A protein surface that mixes exposed hydrophobic groups with charged ones poses a double problem: a partner must cover the first without stranding the second away from water. The target here, a sporulation protein from Bacillales, presents such a site, mostly helical, with isoleucine, proline and phenylalanine among glutamates, asparagines and a lysine.

Target sequence: MDKTLGYLREILSNYNDGHNEGRQIYHKLSEGNFTSEGDFVRHLNQKEINFLNKILPNEINYAKEEQDEKRAHELNEVFELLY

Starting design, a 94-residue minibinder: SKKEAKRIIKVAKKFDVQIDKLVEEAENASDDEKEEVKEKVEIMLIKLKRLKEKIIKAIKKLEAKGDDEDLVDELKDYEELIHKKINVAKELLN

This is the structural model for those sequences.
């Protein structure tokens, strides 16, 4: 699994309860063999994209506050690809 | 670093297209659609601001090495474009 997608799957584990899109994306990441973030993003529907656009700004800020610059950088690259 | 700069430019081109589409959506939005469009613009503004920071850092890194003047000039052009698009996004939120 791509390192960037590993960070994404980790944060999504906190959204499994009460979030259909979070659970759906988590399963896609766990079951898919995506070669890149771009490949992964092309397999998301608009509801899943909207969900990630809503949660990623906060998750990136949280990573920065924890001084986890690598996580913040990798999550931001996913955020940049979302339409 | 040269690879990173080229990726930044590719992202900037995509954001330019995305904000232009959001302007059109905002112009055509019904009253029921305005809140959804506003949320999209807020997210786009965050993306634009973060990309501007990345462009500035990439310029500084390349200038320190003294290589790739043409790439630095291109990054400066995209910094200005992204700055203008940040202002466009802010206007849509008024």
């Amino acid at each position: 699994m791509d390192k960037t997608l590993g960070y994404l799957r980790e944060i999504l584990s906190n959204y499994n309860d009460g979030h259909n899109e979070g659970r759906q994306i988590y399963h896609k990441l766990s079951e898919g063999n995506f070669t890149s973030e771009g490949d992964f993003v092309r397999h998301l529907n608009q509801k899943e994209i909207n969900f990630l656009n809503k949660i990623l700004p906060n998750e990136i800020n949280y990573a920065k506050e924890e001084q986890d610059e690598k996580r913040a950088h990798e999550l931001n690259e996913v955020f940049e690809l979302l339409y | 670093s040269k690879k990173e700069a080229k990726r930044i430019i590719k992202v900037a081109k995509k954001f330019d297209v995305q904000i232009d589409k959001l302007v059109e959506e905002a112009e055509n939005a019904s009253d029921d659609e305005k809140e959804e469009v506003k949320e999209k613009v807020e997210i786009m503004l965050i993306k634009l601001k973060r990309l501007k920071e990345k462009i500035i850092k990439a310029i500084k890194k390349l200038e320190a090495k003294g290589d790739d003047e043409d790439l630095v000039d291109e990054l400066k052009d995209y910094e200005e474009l992204i700055h203008k698009k940040i202002n466009v996004a802010k206007e849509l939120l008024n």

The binder meets the site with its first two helices. Each candidate carries several swaps and is compared with the baseline, the best design so far. Every structure and every change in binding described here comes from calculation, not experiment.

## Candidate 1: positions 43 and 50

The swaps are Ile43→Leu and Arg50→Tyr, both in the binder's second helix. Ile43 rests against target Asn53 and Phe79. Arg50 lies on target Ile60 and hydrogen-bonds to Asn61, close to the like charge of Lys64.

Predicted affinity is essentially unchanged, and the baseline stays. Leu43 keeps the same partners, while Tyr50 spreads over Ile60, Lys64, Asn76 and Phe79. That wider cover may be offset by lost contacts: the bond to Asn61, binder Lys47's bond to Asn53, and binder Gln18's packing on target Tyr83.

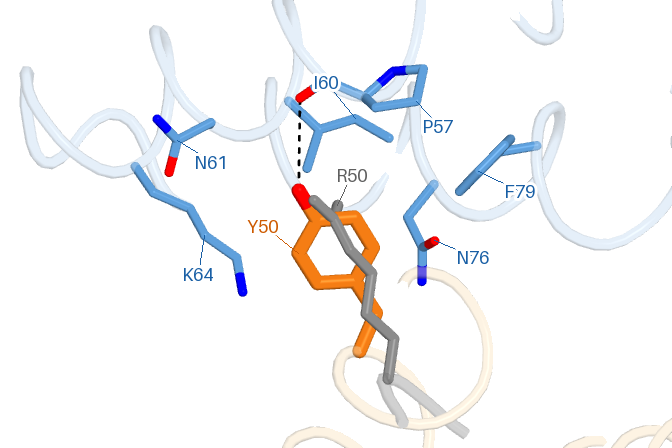
Arg50→Tyr near target Ile60, Asn61, Lys64 and Phe79, with the old side chain gray, the new one orange and target residues blue. Here and below, any dashes link polar atoms that lie close in one sampled model; the description keeps to bonds found in a majority of the models.

## Candidate 2: positions 7 and 21

In the first helix, Arg7→Lys accompanies Lys21→Glu. Arg7 leans on target Glu77 and forms a salt bridge with Glu80; Lys21 has no lasting target contact.

The calculation disfavors the pair. Lys7 and binder Lys54 now bridge to Glu77, but position 7 loses its packing and its link to Glu80, and Glu21 stays free. Lysine's compact ammonium group may be a poor substitute for arginine's broad guanidinium.

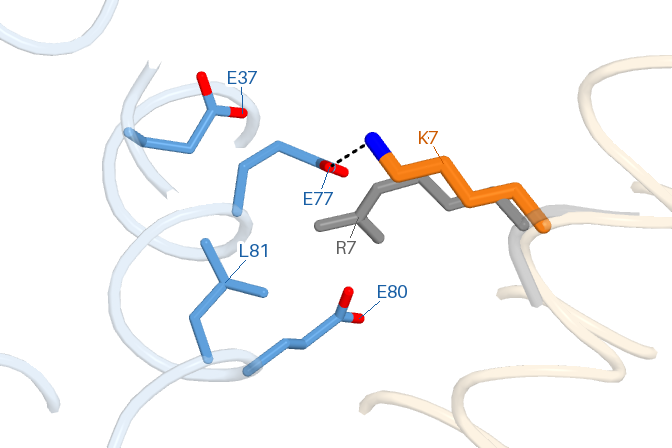
Arg7→Lys beside target Glu77 and Glu80.

## Candidate 3: positions 15 and 54

Phe15→Leu and Lys54→Tyr alter neighbors of target Glu80, which Phe15 presses against from the first helix and Lys54 pairs with from the second.

This is a far poorer predicted binder. No reliable complex emerges, so new contacts cannot be read. Removing both a covering ring and a countercharge plausibly leaves Glu80 poorly accommodated.

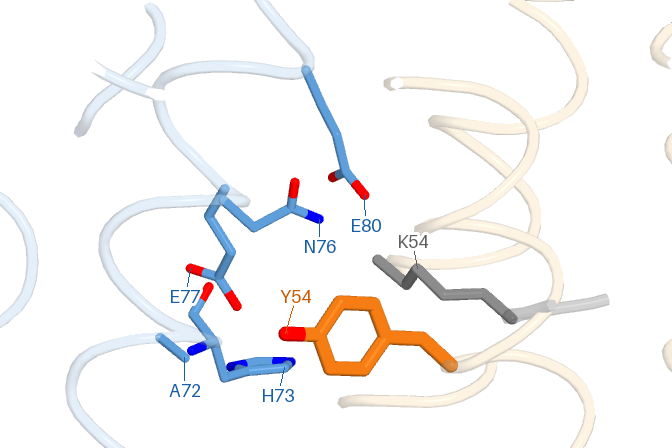
Lys54→Tyr near target Asn76, Glu77 and Glu80.

## Candidate 4: positions 7 and 15

Arg7→Gln neutralizes the binder residue touching target Glu77 and Glu80, and Phe15→Trp enlarges the ring lying on Glu80.

Predicted affinity is much lower, and the binder's placement is uncertain. The lost salt bridge, the bulkier ring or both could be responsible.

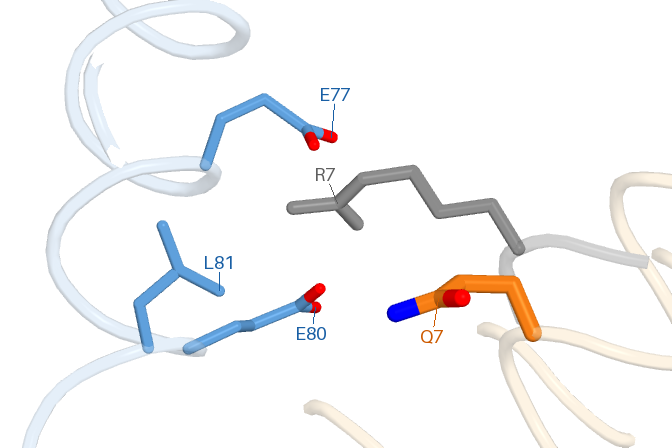
Arg7→Gln with target Glu77, Glu80 and Leu81.

## Candidate 5: positions 7, 15 and 50

Here the swaps are Arg7→Glu, Phe15→Lys and Arg50→Asn. The old residues contact, respectively, target Glu77 and Glu80, Glu80 alone, and Ile60 and Asn61.

The candidate is predicted to bind more weakly. Glu7 makes no stable contact, as suits an acid facing acids. Lys15 hydrogen-bonds to the Glu80 backbone, Asn50 bonds to target Asn76, and binder Lys54 gains a bridge to Glu77. These polar additions apparently do not repay the lost packing and reversed charge.

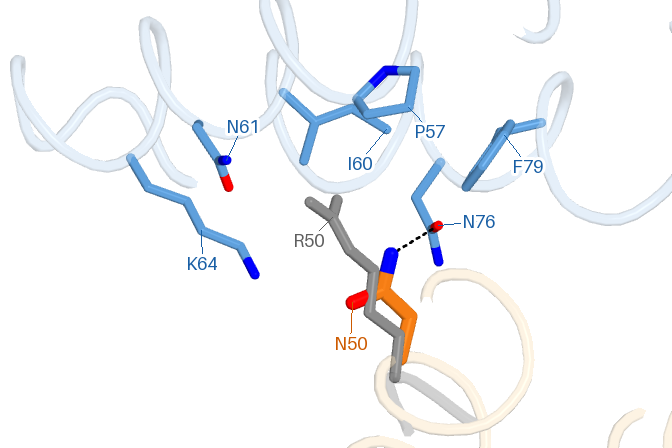
Arg50→Asn among target Ile60, Asn61 and Asn76.

## Candidate 6: positions 11, 47 and 50

Val11→His, Lys47→Thr and Arg50→Phe span both helices. Val11 sits against target Glu80, and Arg50 against Ile60 and Asn61. Lys47 lies along Phe79 and hydrogen-bonds to Asn53 and the backbone of Phe79 and Leu82.

The calculation strongly disfavors this set and finds no dependable binding arrangement. Threonine is probably too short to replace lysine's bonds, but no single swap can be blamed.

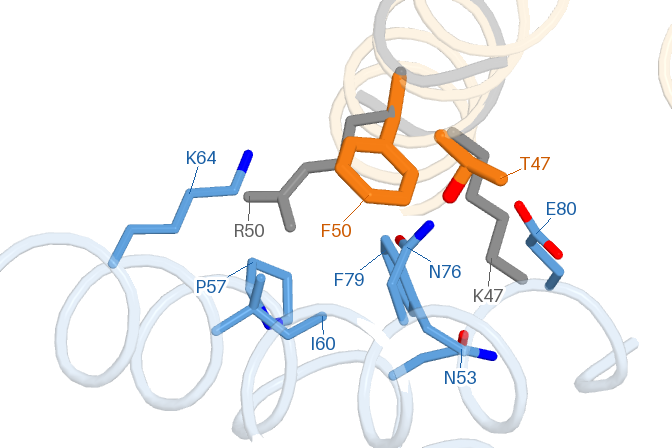
Arg50→Phe and Lys47→Thr, laid onto the baseline's pose, near target Asn53, Ile60 and Phe79.

## Candidate 7: positions 19, 50 and 54

This candidate combines Ile19→Met, Arg50→His and Lys54→Arg. Ile19, in the first helix, has no regular target partner. Arg50 meets target Ile60 and Asn61 beside Lys64, and Lys54 pairs with Glu80.

Predicted affinity is higher, and all three swaps enter the baseline. His50 packs against Ile60, Asn76 and Phe79 and hydrogen-bonds to Asn76. Arg54 rests on Glu77 and bridges to both Glu77 and Glu80, while binder Arg7 also gains a bridge to Glu77. Met19 remains out of contact. Fuller pairing of the glutamates and less repulsion near Lys64 may both contribute.

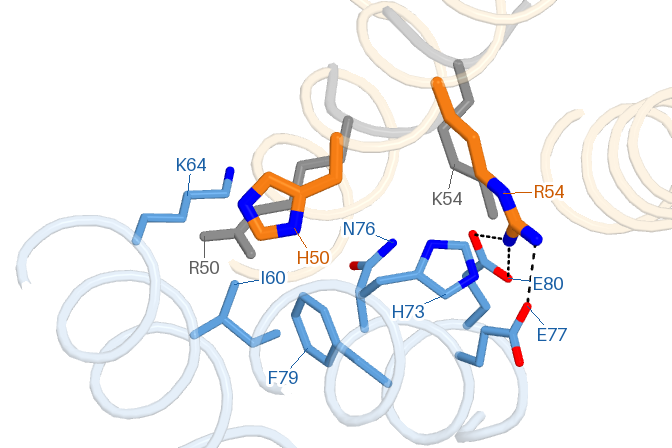
Arg50→His and Lys54→Arg facing target Ile60, Asn76, Glu77, Phe79 and Glu80.

## Candidate 8: positions 53 and 54

Glu53→Met and Arg54→Asn remove adjacent charges from the second helix. In the current baseline, binder Glu53 pairs with target Lys64, and Arg54 with Glu77 and Glu80.

The result is a much poorer predicted binder. Met53 finds no steady partner, Asn54 only grazes Asn76 and Glu80, and binder Arg7 loses a hydrogen bond it now makes to the Glu77 backbone. The vanished salt bridges are the likely cause.

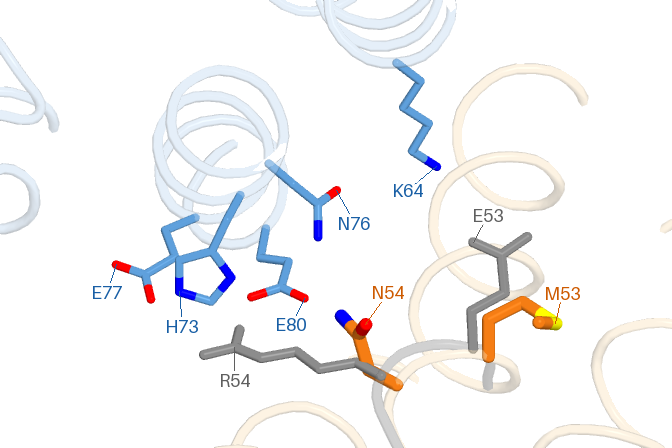
Arg54→Asn and Glu53→Met near target Lys64, Glu77 and Glu80.

## Candidate 9: positions 7, 11 and 54

The swaps are Arg7→Leu, Val11→Ala and Arg54→Lys. Both arginines bridge to target Glu77 and Glu80, and Val11 packs against Glu80.

Binding is predicted to be far weaker, with no trustworthy model of the complex. Since lysine at 54 is compatible with a defined complex in the starting design, suspicion falls more on the lost charge at 7 and the reduced bulk at 11.

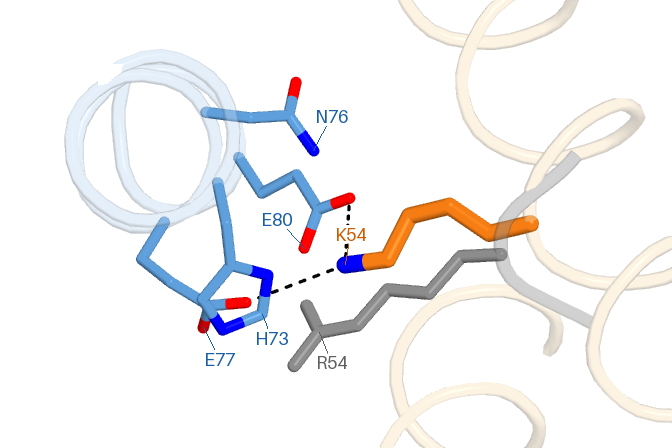
Arg54→Lys beside target Glu77 and Glu80.

## Candidate 10: positions 15, 46 and 53

Phe15→Tyr adds a hydroxyl to the ring on target Glu80. Ile46→Val shortens a second-helix side chain touching Pro57 and Phe79, and Glu53→Leu replaces the partner of Lys64.

Predicted affinity falls sharply, and the binder has no well-defined position. Two of these swaps look conservative, but small packing changes may add to the cost of a lost salt bridge.

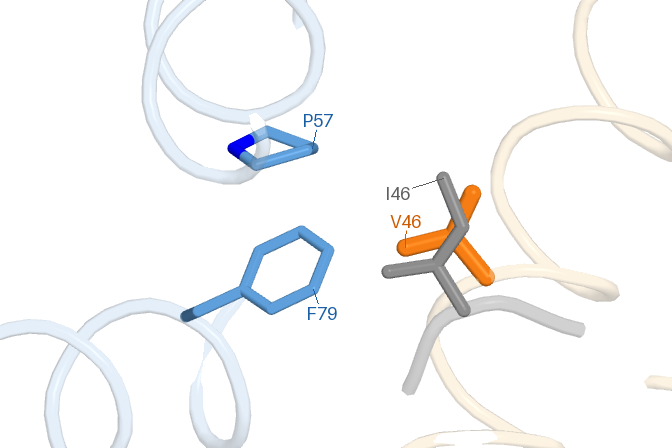
Ile46→Val next to target Pro57 and Phe79.

## Candidate 11: positions 4, 7 and 50

Glu4→Tyr, Arg7→Gln and His50→Tyr come together. Glu4, in the first helix, sits near the like charge of target Glu77. Arg7 engages Glu77 and Glu80, and His50 touches Ile60, Asn76 and Phe79.

This combination is disfavored by the calculation. Tyr50 extends its packing to Lys64 but lacks the hydrogen bond to Asn76, and Tyr4 merely brushes target His73. Gln7 disengages, and binder Arg54 lets go of Glu77. Weaker pairing with the glutamates probably outweighs any benefit from the rings.

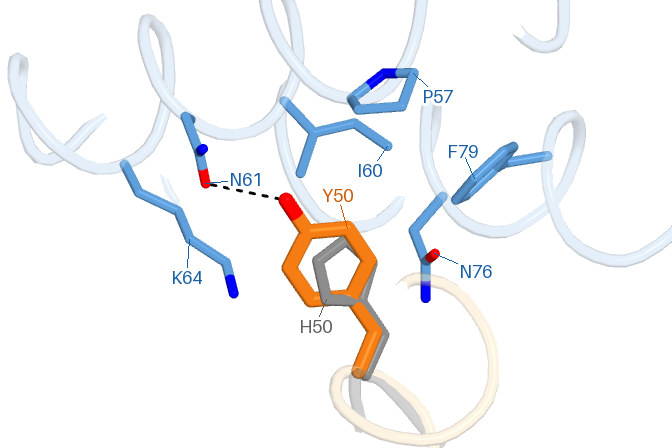
His50→Tyr among target Ile60, Lys64, Asn76 and Phe79.

## Candidate 12: positions 14 and 50

The swaps are Lys14→Arg and His50→Phe. Lys14, in the first helix, hydrogen-bonds to the backbone of target Glu80. His50 lies on Ile60, Asn76 and Phe79 and bonds to Asn76.

This design is predicted to bind more tightly and becomes the baseline. Arg14 keeps the backbone bond, and binder Glu4 gains a hydrogen bond to target His73. Phe50 gives up the bond to Asn76 but covers Ile60, Asn61, Lys64, Asn76 and Phe79. Broader nonpolar burial is a plausible reason, although Arg14 may share the credit. Candidate 6 also carries Phe50, which suggests that its trouble lies in the accompanying swaps.

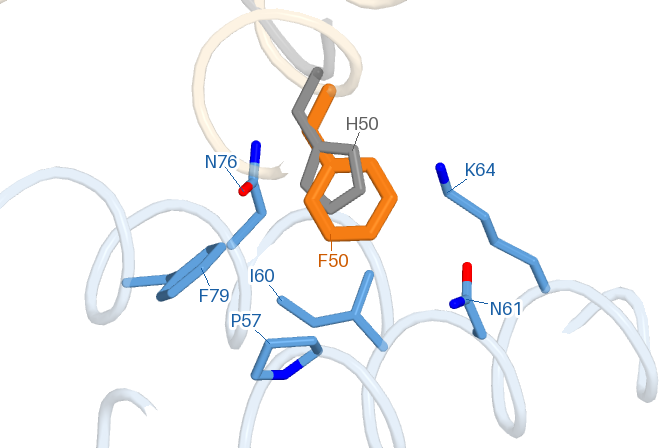
His50→Phe with target Ile60, Asn61, Lys64, Asn76 and Phe79.

## Candidate 13: positions 7 and 51

Arg7→Gln is joined by Leu51→Trp. Arg7 bridges to target Glu77 and Glu80, whereas Leu51, in the second helix, hardly reaches Glu80.

The calculation heavily disfavors the pair and cannot place the binder with confidence. Gln7 still allows a defined complex in candidate 11, so crowding by tryptophan may compound the loss of charge.

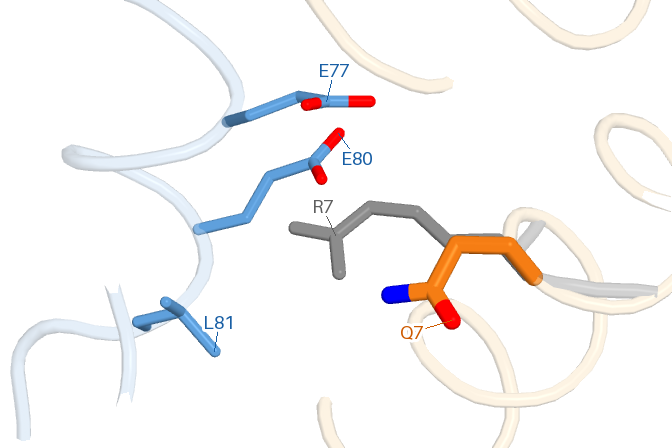
Arg7→Gln, laid onto the baseline's pose, near target Glu77 and Glu80.

## Candidate 14: positions 15 and 53

Phe15→Gln replaces the ring on target Glu80, and Glu53→Leu the acid paired with target Lys64.

Predicted affinity is lower. Gln15 only skims Glu80, and Leu53 holds no lasting contact. Binder Arg14 moves its backbone bond from Glu80 to Leu81, and Glu4 releases His73. Lost packing and lost charge pairing could each account for the decline.

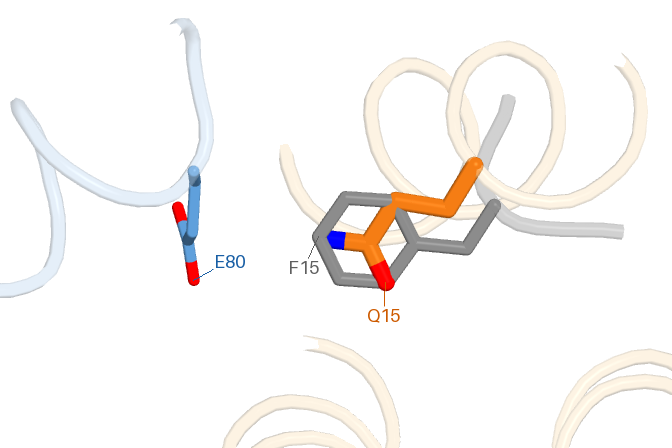
Phe15→Gln beside target Glu80.

## Candidate 15: positions 7, 15 and 50

The swaps are Arg7→Lys, Phe15→Leu and Phe50→Arg. Arg7 holds target Glu77 and Glu80, Phe15 covers Glu80, and Phe50 fills the patch around Ile60 and Phe79.

This is a much poorer predicted binder. Lys7 retains only the bridge to Glu77, Leu15 scarcely meets Glu80, and binder Glu4 loses His73. Arg50 packs on Ile60, Asn76 and Phe79 and bonds to Asn61 and the Pro57 backbone, but brings positive charge back beside Lys64. Binder Arg14 and Arg54 add packing on Leu81 and Glu80, respectively, yet repulsion and the looser hold on the glutamates appear to dominate.

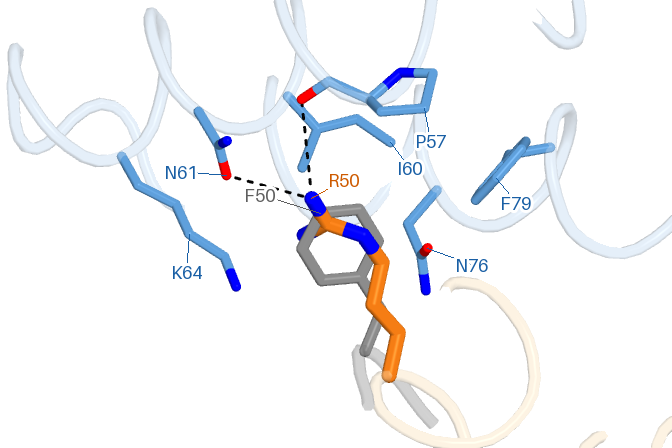
Phe50→Arg among target Pro57, Ile60, Asn61 and Lys64.

## Candidate 16: positions 11, 14 and 47

This set comprises Val11→Lys, Arg14→Phe and Lys47→Ile. Val11 touches target Glu80, Arg14 bonds to its backbone, and Lys47 bonds to Asn53 and the backbone of Phe79 and Leu82.

The candidate is predicted to bind far more weakly, and no credible complex is obtained. Neither phenylalanine nor isoleucine has a side-chain donor to sustain those hydrogen bonds, and Lys11 may fit poorly in valine's place.

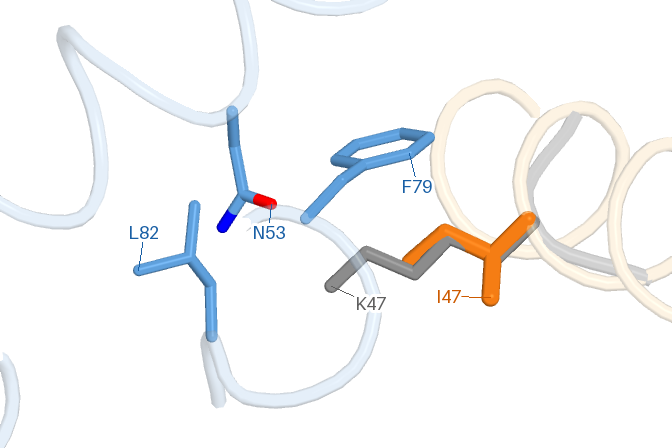
Lys47→Ile, laid onto the baseline's pose, near target Asn53, Phe79 and Leu82.

## Candidate 17: positions 4, 7 and 47

Glu4→Phe, Arg7→Lys and Lys47→Gln are made together. Glu4 bonds to target His73, Arg7 engages Glu77 and Glu80, and Lys47 links Asn53, Phe79 and Leu82.

Predicted affinity is much lower. Phe4 packs on His73, Lys7 bridges only to Glu77, and binder Arg54 stops packing on Glu77. Gln47 keeps the Phe79 contacts and, along with binder Met44, touches target Tyr83, but loses the bonds to Asn53 and Leu82. The added packing seems a poor trade for these polar links.

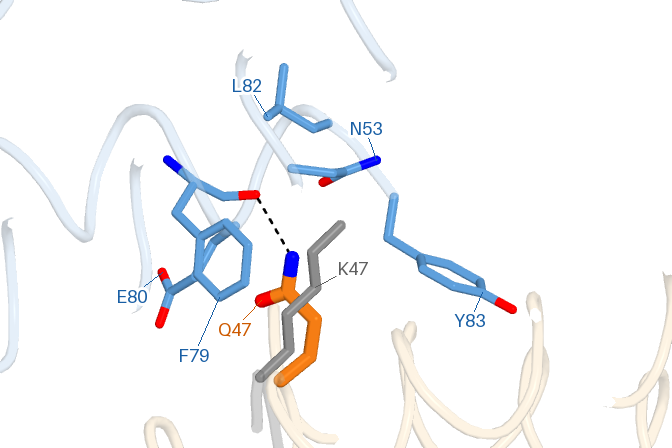
Lys47→Gln with target Asn53, Phe79, Leu82 and Tyr83.

## Candidate 18: positions 7, 50 and 54

The swaps are Arg7→Lys, Phe50→His and Arg54→Lys. Both arginines rest on target Glu77 and bridge to it and Glu80, while Phe50 covers the Ile60 and Phe79 patch.

The calculation disfavors this candidate. Lys54 keeps its bridges but Lys7 reaches only Glu77, and neither packs against it. His50 touches Ile60 and Phe79 and bonds to Asn76, leaving Asn61 and Lys64, and binder Glu4 loses His73. With formal charges essentially preserved, side-chain shape and reach offer the likelier explanation.

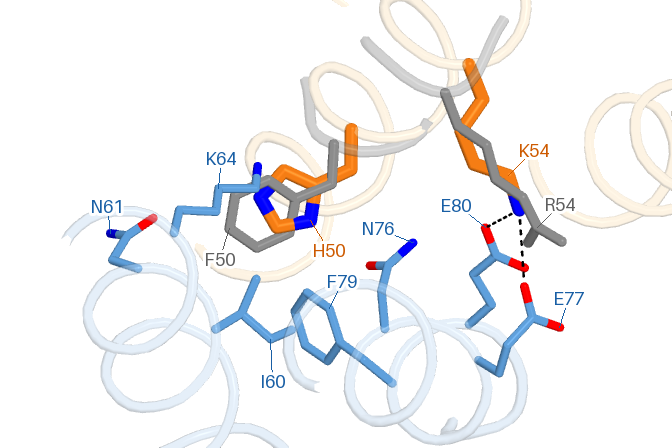
Phe50→His and Arg54→Lys facing target Ile60, Asn76, Glu77, Phe79 and Glu80.

## What the site asks of a binder

The best design is candidate 12: SKKEAKRIIKVAKRFDVQMDKLVEEAENASDDEKEEVKEKVEIMLIKLKFLKERIIKAIKKLEAKGDDEDLVDELKDYEELIHKKINVAKELLN

It differs from the start by Lys14→Arg, Ile19→Met, Arg50→Phe and Lys54→Arg. It is a far better predicted binder, with a confidently modelled interface.

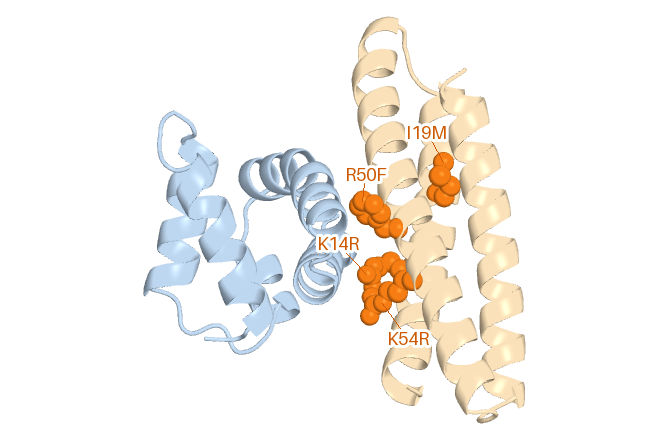
The whole final complex, with the target pale blue, the binder pale orange and side chains that differ from the start as orange spheres.

Because no swap is tested alone, the preferences are inferences from combinations. The predictions favor arginine at binder positions 7 and 54, facing target Glu77 and Glu80, with Val11 and Phe15 packed against Glu80 and a donor at 14 for its backbone. Every candidate that replaces Arg7 or Phe15 is a poorer predicted binder.

On the neighboring hydrophobic patch, they favor an uncharged ring at 50, phenylalanine in the best design, and aliphatic side chains at 43 and 46 against target Phe79. Around that patch, binder Lys47 supplies hydrogen bonds to target Asn53 and the Phe79 and Leu82 backbone, while binder Glu53 answers Lys64.

The changes to avoid, by these calculations, are removing positive charge from opposite the glutamates, placing it beside Lys64, and giving up the polar links at 47 and 53, even for added hydrophobic surface.